# Minibinder variants against 3-phenylpropionate/cinnamic acid dioxygenase subunit beta

The target is 3-phenylpropionate/cinnamic acid dioxygenase subunit beta from Bacillales.

Target sequence: MSIKKHSEVPLDIKDQIINLLYQEAHYLDNHMYKEWIELLAEDVTYKMPLRETVEGVNINNISSDSAYFEETKASLRTRVNRLYTKSAWVENPATRQRHFISNVFIHQGEKKDEYNVRSYFLFKRSRGSTTDIEEMFGERHDVITKMEGEWRIISRMIIPDQTVMTTMNMSMFL

Starting binder: MSDRELFRRLRATDDEDEVREILREFFSERGFSDDVKINEFEQLEGDGDSDSQSYIDFFVRDPNGKERHKYLYIRKR

Predicted complex (target, then binder):
């Protein structure tokens, strides 16, 4: 007797998706933002909803008025481009960061080659000029699909487990 | 002032003095000092008006007297 529905994703697909998430973290941790942005589908939605929206309403209908940010590939590209035009002190290699991705759960999505991917994250960043350690943790809910032989993230919702405005910065990618 | 109201007000202005006052109000309510210093305030143009963003780079002083460097991207639409 097979385990119903929860075992429908082949192991090789799971391995490929986990490796995608690790490759993404590698790109971000090494400031390879141009490579990172190409992991996103052209019509990607990338958002962090307000805590009250996650706890009190249907999170599938989140708008920019109900989110800390709600981005498109174009708006993310603008943020990436800015990183290459700033002074070395703010965005330069002197900044060290790490994305730790764990607890990856992968389920069949609504379409063939589309997968619902839930993961936990722990992000840390330090700057060589200060003793401060920036820390963020929470979970991500992704929709990931294979498009023309390449894996692409078509949706990411970031749900932090901490008070956003007083404990986080909005300058990183998660 | 709530996080929602903060972002609503920040989206509605391109005036650095107004941004500083909004941030001062928000953080002082949470025990930060009244001293908000804008380091950089920049308008970023995307591929169209819907992709325009403000970048706000500022310092605040937390309740323990420690200076914190904050960064925000505010999408205008």
């Amino acid at each position: 007797m097979s385990i119903k529905k929860h075992s429908e994703v082949p192991l090789d697909i799971k391995d490929q998706i986990i490796n995608l998430l690790y490759q993404e973290a590698h790109y971000l941790d090494n400031h390879m933002y141009k490579e990172w942005i190409e992991l996103l589908a052209e019509d990607v939605t990338y958002k962090m909803p307000l805590r009250e929206t996650v706890e009190g309403v249907n999170i599938n209908n989140i708008s920019s008025d109900s989110a800390y940010f709600e981005e498109t590939k174009a708006s993310l590209r603008t943020r990436v481009n800015r990183l290459y035009t700033k002074s070395a002190w703010v965005e330069n290699p002197a900044t060290r960061q790490r994305h730790f991705i764990s607890n990856v759960f992968i389920h069949q999505g609504e379409k063939k080659d589309e997968y619902n991917v839930r993961s936990y994250f722990l992000f840390k960043r330090s700057r060589g000029s200060t003793t401060d350690i920036e820390e963020m943790f929470g979970e991500r809910h992704d929709v990931i699909t294979k498009m023309e032989g390449e894996w692409r993230i078509i949706s990411r919702m970031i749900i932090p487990d901490q008070t956003v405005m007083t404990t986080m910065n909005m300058s990183m990618f998660l | 002032m709530s996080d929602r109201e903060l972002f609503r007000r920040l989206r509605a202005t391109d005036d650095e003095d107004e941004v500083r006052e909004i941030l001062r109000e928000f953080f002082s309510e949470r025990g930060f000092s009244d001293d908000v210093k804008i380091n950089e305030f920049e308008q970023l143009e995307g591929d169209g008006d819907s992709d325009s963003q403000s970048y706000i780079d500022f310092f605040v002083r937390d309740p323990n007297g420690k200076e914190r460097h904050k960064y925000l991207y505010i999408r205008k639409r």

All structures and binding effects here are computed predictions, not measurements.

## The first helix and the strands

Round 1 pairs p.Leu6Phe with p.Arg77Gln and is predicted to leave the stability of the complex unchanged. Leucine and phenylalanine both rest against target Met165, while binder Arg77 has only a glancing contact to lose. The starting binder remains the parent sequence, which is replaced only when a round improves on it.

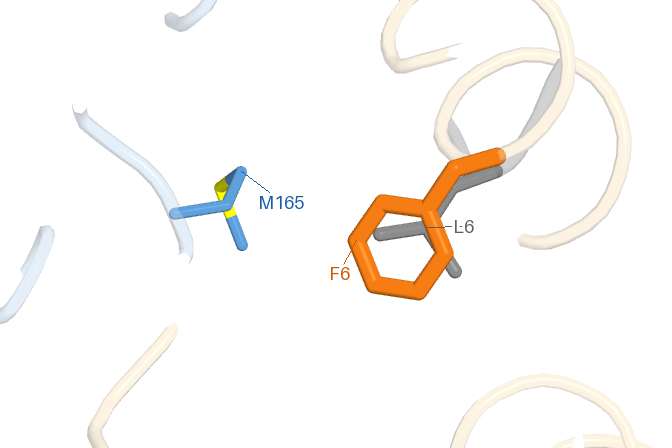
The change p.Leu6Phe beside target Met165, with the old side chain gray, the new one orange and the target blue. Throughout, dashed lines are the polar contacts of just the one model drawn; some don't hold up in repeat predictions, and the text doesn't count them.

In round 2, p.Leu44Lys and p.Glu45Asp make no appreciable difference to predicted stability. Binder Leu44 lies against target Thr78 and Arg82, and lysine puts a like charge near that arginine, apparently at little net cost. Position 45 gives up only a marginal contact.

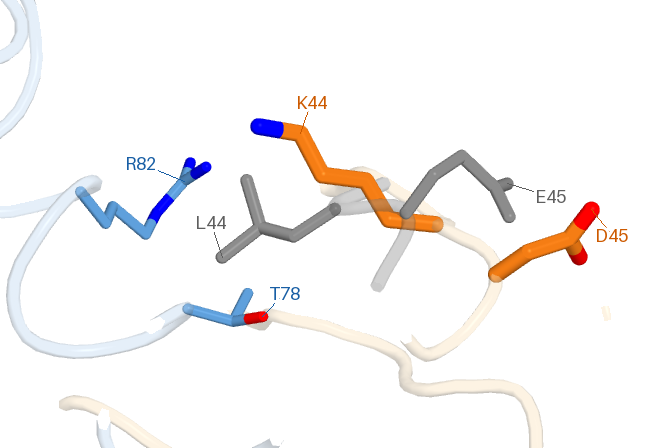
The changes p.Leu44Lys and p.Glu45Asp with target Thr78 and Arg82.

Round 3, p.Asp3Glu with p.Lys70Tyr, is also predicted to be neutral. Binder Glu3 keeps the hydrogen bond to target Tyr68 and reaches Met165. Binder Tyr70 bonds to the target backbone at Met165 instead of Thr166 and touches Met168. Extra contacts need not mean extra stability.

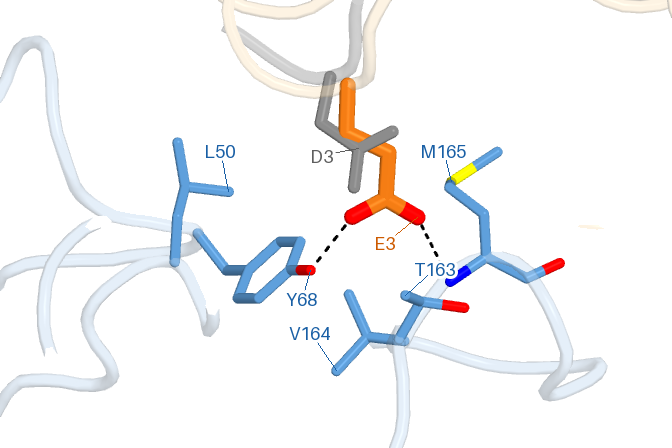
The change p.Asp3Glu near target Tyr68 and Met165.

Round 4 combines p.Asp3Phe and p.Gln53Thr, which are predicted to destabilize the complex. In the parent sequence, Asp3 hydrogen-bonds to target Tyr68, and Gln53 to the backbone of target Ser75. Phenylalanine cannot make the first bond and threonine may be too short for the second, but the variant cannot be placed reliably enough to check.

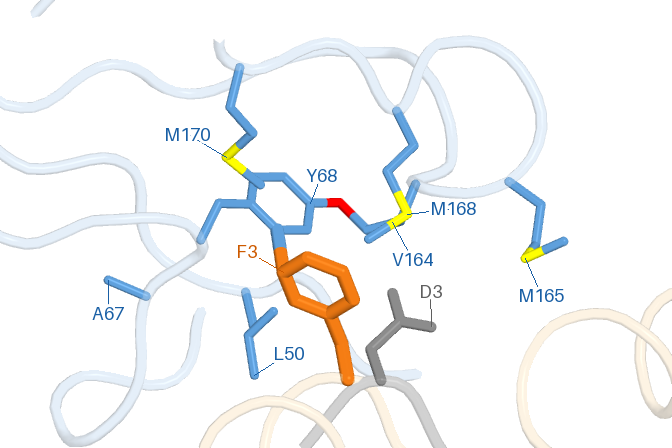
The change p.Asp3Phe near target Leu50, Tyr68 and Met165.

With p.Phe7Val and p.Lys70Tyr, round 5 is predicted to destabilize the complex. Again, no dependable binding arrangement emerges. Since Tyr70 is tolerated in round 3, suspicion falls on valine, which may be too small to replace binder Phe7 against target Tyr68 and Met165.

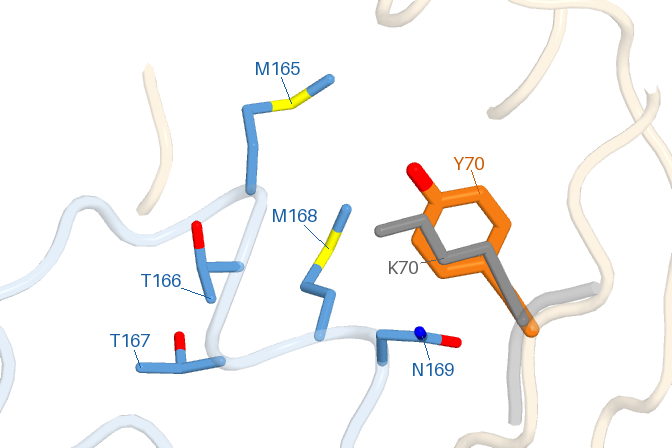
The change p.Lys70Tyr beside target Met165 through Asn169.

## The third strand and the target's arginines

Round 6 introduces p.Asp47Glu and p.Tyr71Glu, and the pair is predicted to stabilize the complex greatly. Binder Glu71 gives up tyrosine's packing against target Val90 but keeps the backbone-mediated bonds to Asn169 and Met170, adding a salt bridge to Arg127 and a hydrogen bond to Ser171. Binder Glu47, one carbon longer than the unengaged aspartate, reaches target Ala74 and pairs with Arg77. Matching acids to arginines plausibly explains the gain, and both changes enter the parent sequence.

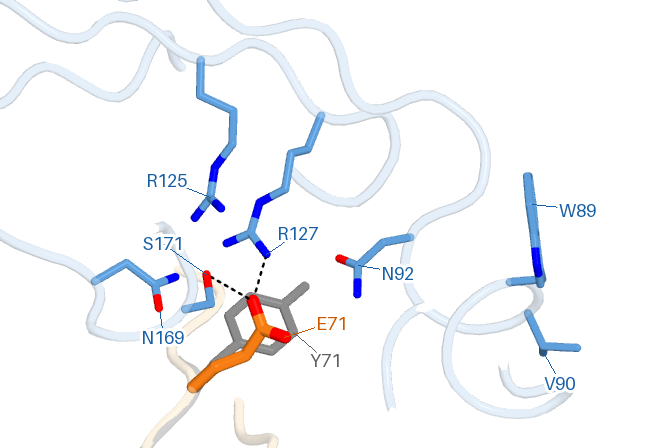
The change p.Tyr71Glu among target Val90, Arg127, Asn169 and Ser171.

In round 7, p.Glu45Pro and p.Glu71Tyr are predicted to destabilize the complex severely. The restored tyrosine hydrogen-bonds to target Arg127 but cannot form a salt bridge, and binder His69 loses its hold on that arginine. Position 45 stays peripheral, so the lost charge is the likelier cause, although proline could also strain the loop.

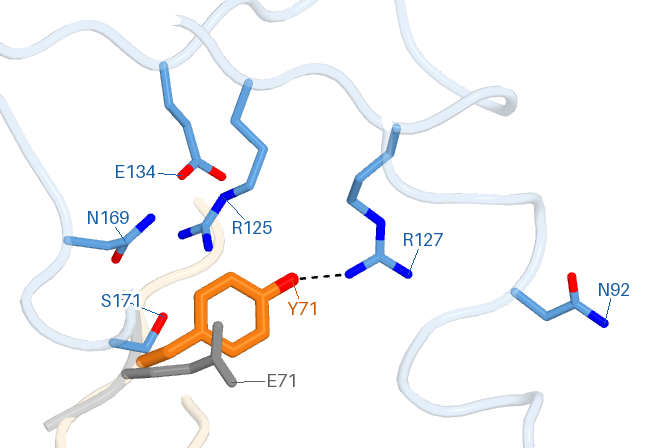
The change p.Glu71Tyr with target Arg127, Asn169 and Ser171.

## Around target Tyr68, Thr78 and Arg82

Round 8 brings p.Asp3Asn and p.Glu42Arg, with a predicted loss of stability. Binder Asn3 still bonds to target Tyr68, but reversing the charge at position 42 removes a salt bridge to target Arg82. The bridge from binder Arg4 to target Glu52 also goes, and a new one from binder Glu71 to Arg82 apparently cannot compensate.

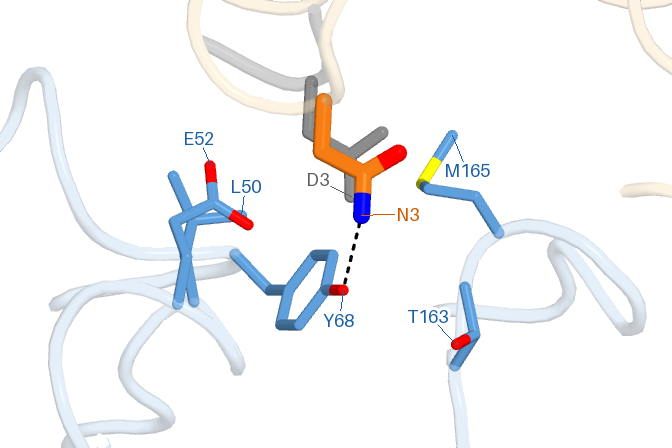
The change p.Asp3Asn near target Glu52, Tyr68 and Met165.

Together, p.Leu6Asp and p.Leu44Ala in round 9 are predicted to destabilize the complex sharply. Binder Asp6 abandons target Met165, while Ala44 loses target Arg82 and only grazes Thr78. Phenylalanine at 6 and lysine at 44 are tolerated in earlier rounds, suggesting that one or both sites need a sizeable hydrocarbon surface.

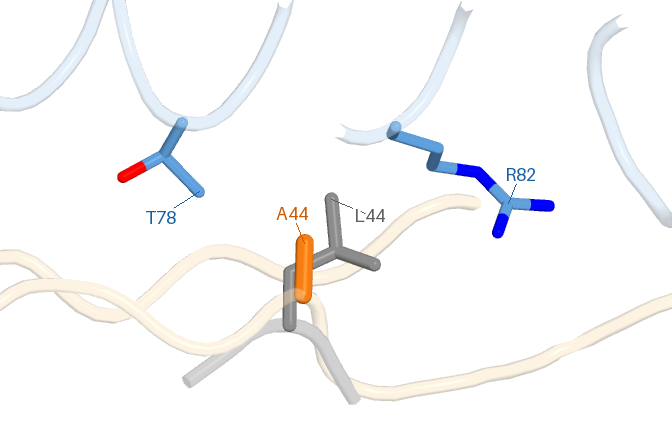
The change p.Leu44Ala opposite target Thr78 and Arg82.

Round 10 pairs p.Phe7Met with p.Gln53Met and is predicted to stabilize the complex. Binder Met53 trades a hydrogen bond for packing along target Ser75, Thr78 and Arg79, a helical surface that may suit a flexible nonpolar chain. Binder Met7 keeps target Tyr68 but leaves Met165, which binder Phe27 now touches. Both changes are carried forward, their separate contributions unknown.

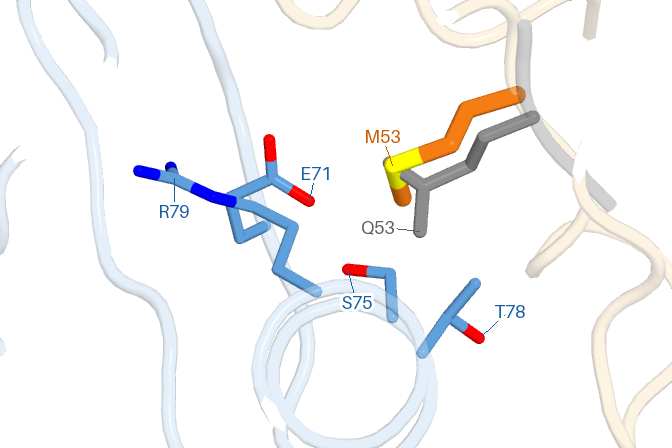
The change p.Gln53Met alongside target Ser75, Thr78 and Arg79.

## The loops, first helix and third strand

For p.Gly46Val and p.Glu71Trp in round 11, the prediction is a much less stable complex. Binder Val46 gains packing against target Ala74 and Ser75, and Trp71 against target Val90. However, the salt bridges to target Arg77 and Arg127 both disappear, and nonpolar contact seems a poor substitute.

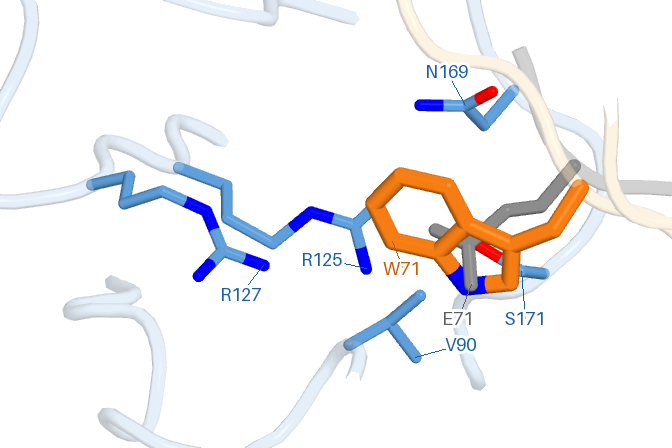
The change p.Glu71Trp among target Val90, Arg127 and Ser171.

Round 12, p.Ser2Tyr with p.Met7Leu, is predicted to destabilize the complex. Binder Tyr2 settles against target Tyr68 and Met170, but binder positions 3 and 7 lose Tyr68, and Leu6 loses target Met165. The new ring may displace the helix, or branched leucine may fit less well than methionine or phenylalanine.

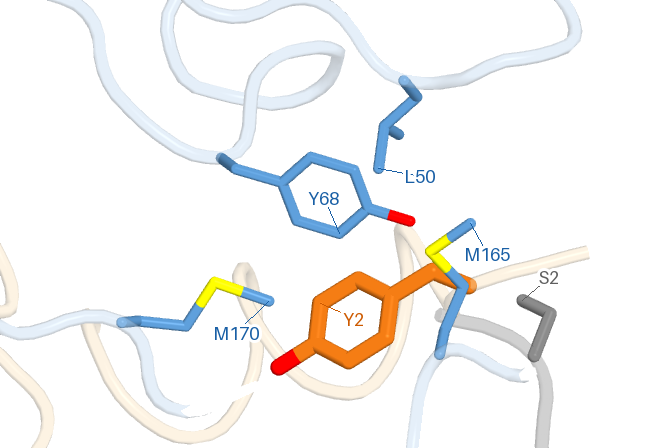
The change p.Ser2Tyr near target Tyr68 and Met170, with the old binder laid onto the new pose.

In round 13, p.Arg4Ile and p.Arg75Asn lower the predicted stability. Binder Ile4 still touches target Leu50 but loses the salt bridge to Glu52 and the hydrogen bond to Thr53. Binder Asn75 bonds to target Glu71 in place of arginine's backbone bond to Glu70 and its neighboring packing. Either arginine's reach could matter.

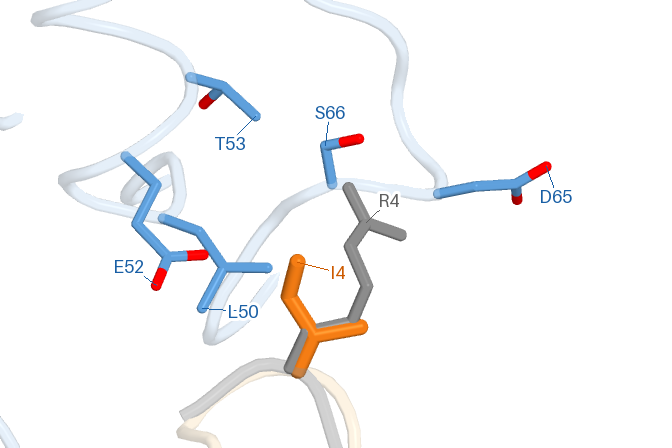
The change p.Arg4Ile with target Leu50, Glu52 and Thr53.

Round 14 makes p.Asp49Pro and p.Ser54Met, which are predicted to stabilize the complex. Neither position steadily touches the target before or after. Binder Arg11 gains a bond to the backbone of target Tyr68, but the contacts otherwise leave the result unexplained. Both changes join the parent sequence.

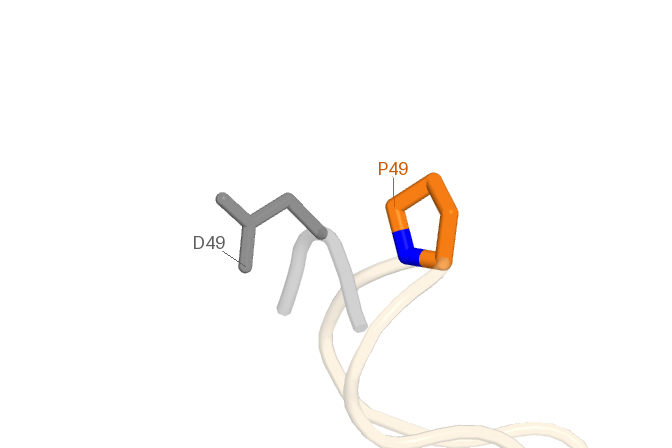
The change p.Asp49Pro, with no target residue close enough to draw.

## Along the third strand

In round 15, p.His69Ser and p.Glu71Leu are predicted to destabilize the complex. Binder Leu71 preserves the backbone bonds but loses the salt bridge to target Arg127 and the hydrogen bond to Ser171. Binder Ser69 bonds to Arg127 but lets go of target Ser129 and Asn169. Both losses may contribute.

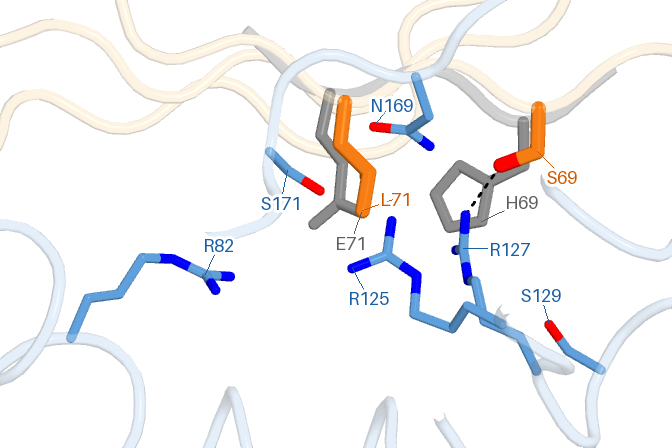
The changes p.Glu71Leu and p.His69Ser with target Arg127, Ser129 and Ser171.

Round 16 combines p.Glu47Tyr and p.Tyr73Asp, for a large predicted destabilization. Binder Tyr47 loses target Ala74 and Arg77. Binder Asp73 gains a salt bridge to target Arg79 but surrenders tyrosine's contacts with Arg82, whose bridge to binder Glu42 also breaks. An added charge pair apparently cannot offset these losses.

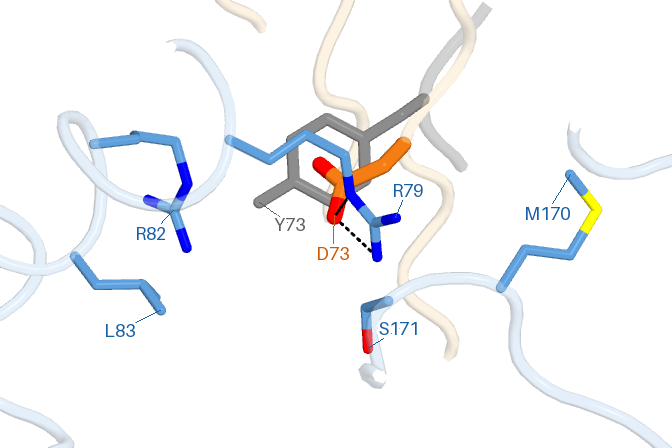
The change p.Tyr73Asp among target Arg79, Arg82 and Ser171.

With p.Phe59Tyr and p.His69Asn in round 17, predicted stability holds about level, and the parent sequence stays. Binder position 59 is marginal to the interface. Binder Asn69 keeps a backbone-mediated bond to target Asn169 while losing Arg127 and Ser129. Histidine's extra contacts thus look dispensable, which points toward position 71 in round 15.

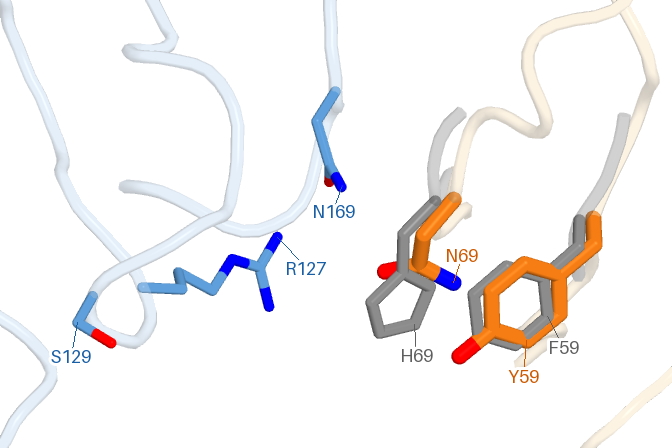
The changes p.His69Asn and p.Phe59Tyr with target Arg127, Ser129 and Asn169.

Round 18, p.Arg30Glu with p.Glu71Phe, is predicted to destabilize the complex greatly. Binder position 30 still lies against target Thr166. Binder Phe71 leans on target Arg127 but cannot pair with its charge or hydrogen-bond to Ser171, again suggesting that the carboxylate matters.

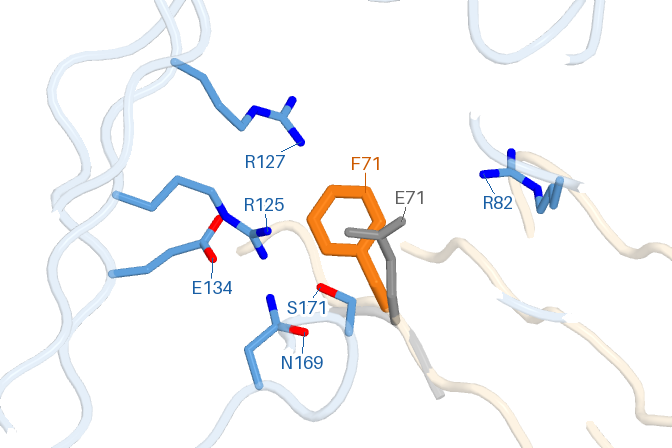
The change p.Glu71Phe with target Arg127, Asn169 and Ser171.

## The whole interface

The best design is the parent sequence from round 14, predicted to form a far more stable complex than the start, with a confidently modelled interface. It carries p.Phe7Met, p.Asp47Glu, p.Asp49Pro, p.Gln53Met, p.Ser54Met and p.Tyr71Glu.

Final binder: MSDRELMRRLRATDDEDEVREILREFFSERGFSDDVKINEFEQLEGEGPSDSMMYIDFFVRDPNGKERHKELYIRKR

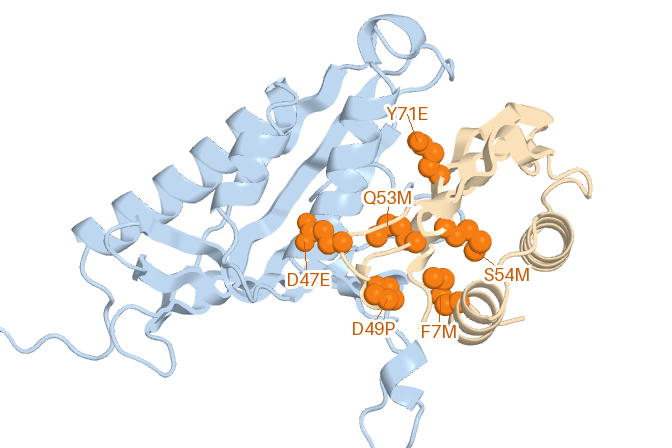
The final complex, with the target pale blue, the binder pale orange and side chains that differ from the start as orange spheres.

The predictions favor binder acids that reach the target's arginines: Glu71 for Arg127, Glu47 for Arg77 and Glu42 for Arg82. Glu71 has the strongest support, since every variant replacing it fares worse, although each carries a second change. Its strand also makes backbone-mediated bonds to target Asn169 and Met170.

Around these charges, the predictions favor substantial packing: leucine or phenylalanine at binder position 6 against target Met165, methionine or phenylalanine at 7 against target Tyr68, and binder Leu44, Met53 and Tyr73 along the target helix bearing Thr78, Arg79 and Arg82. They also favor keeping the long binder arginines at 4 and 75, along with Pro49 and Met54, whose role is unclear.

They argue against aromatic or aliphatic residues at binder position 71 and, less certainly, against a positive charge at 42, short side chains at the packing sites, and added bulk that costs an existing salt bridge.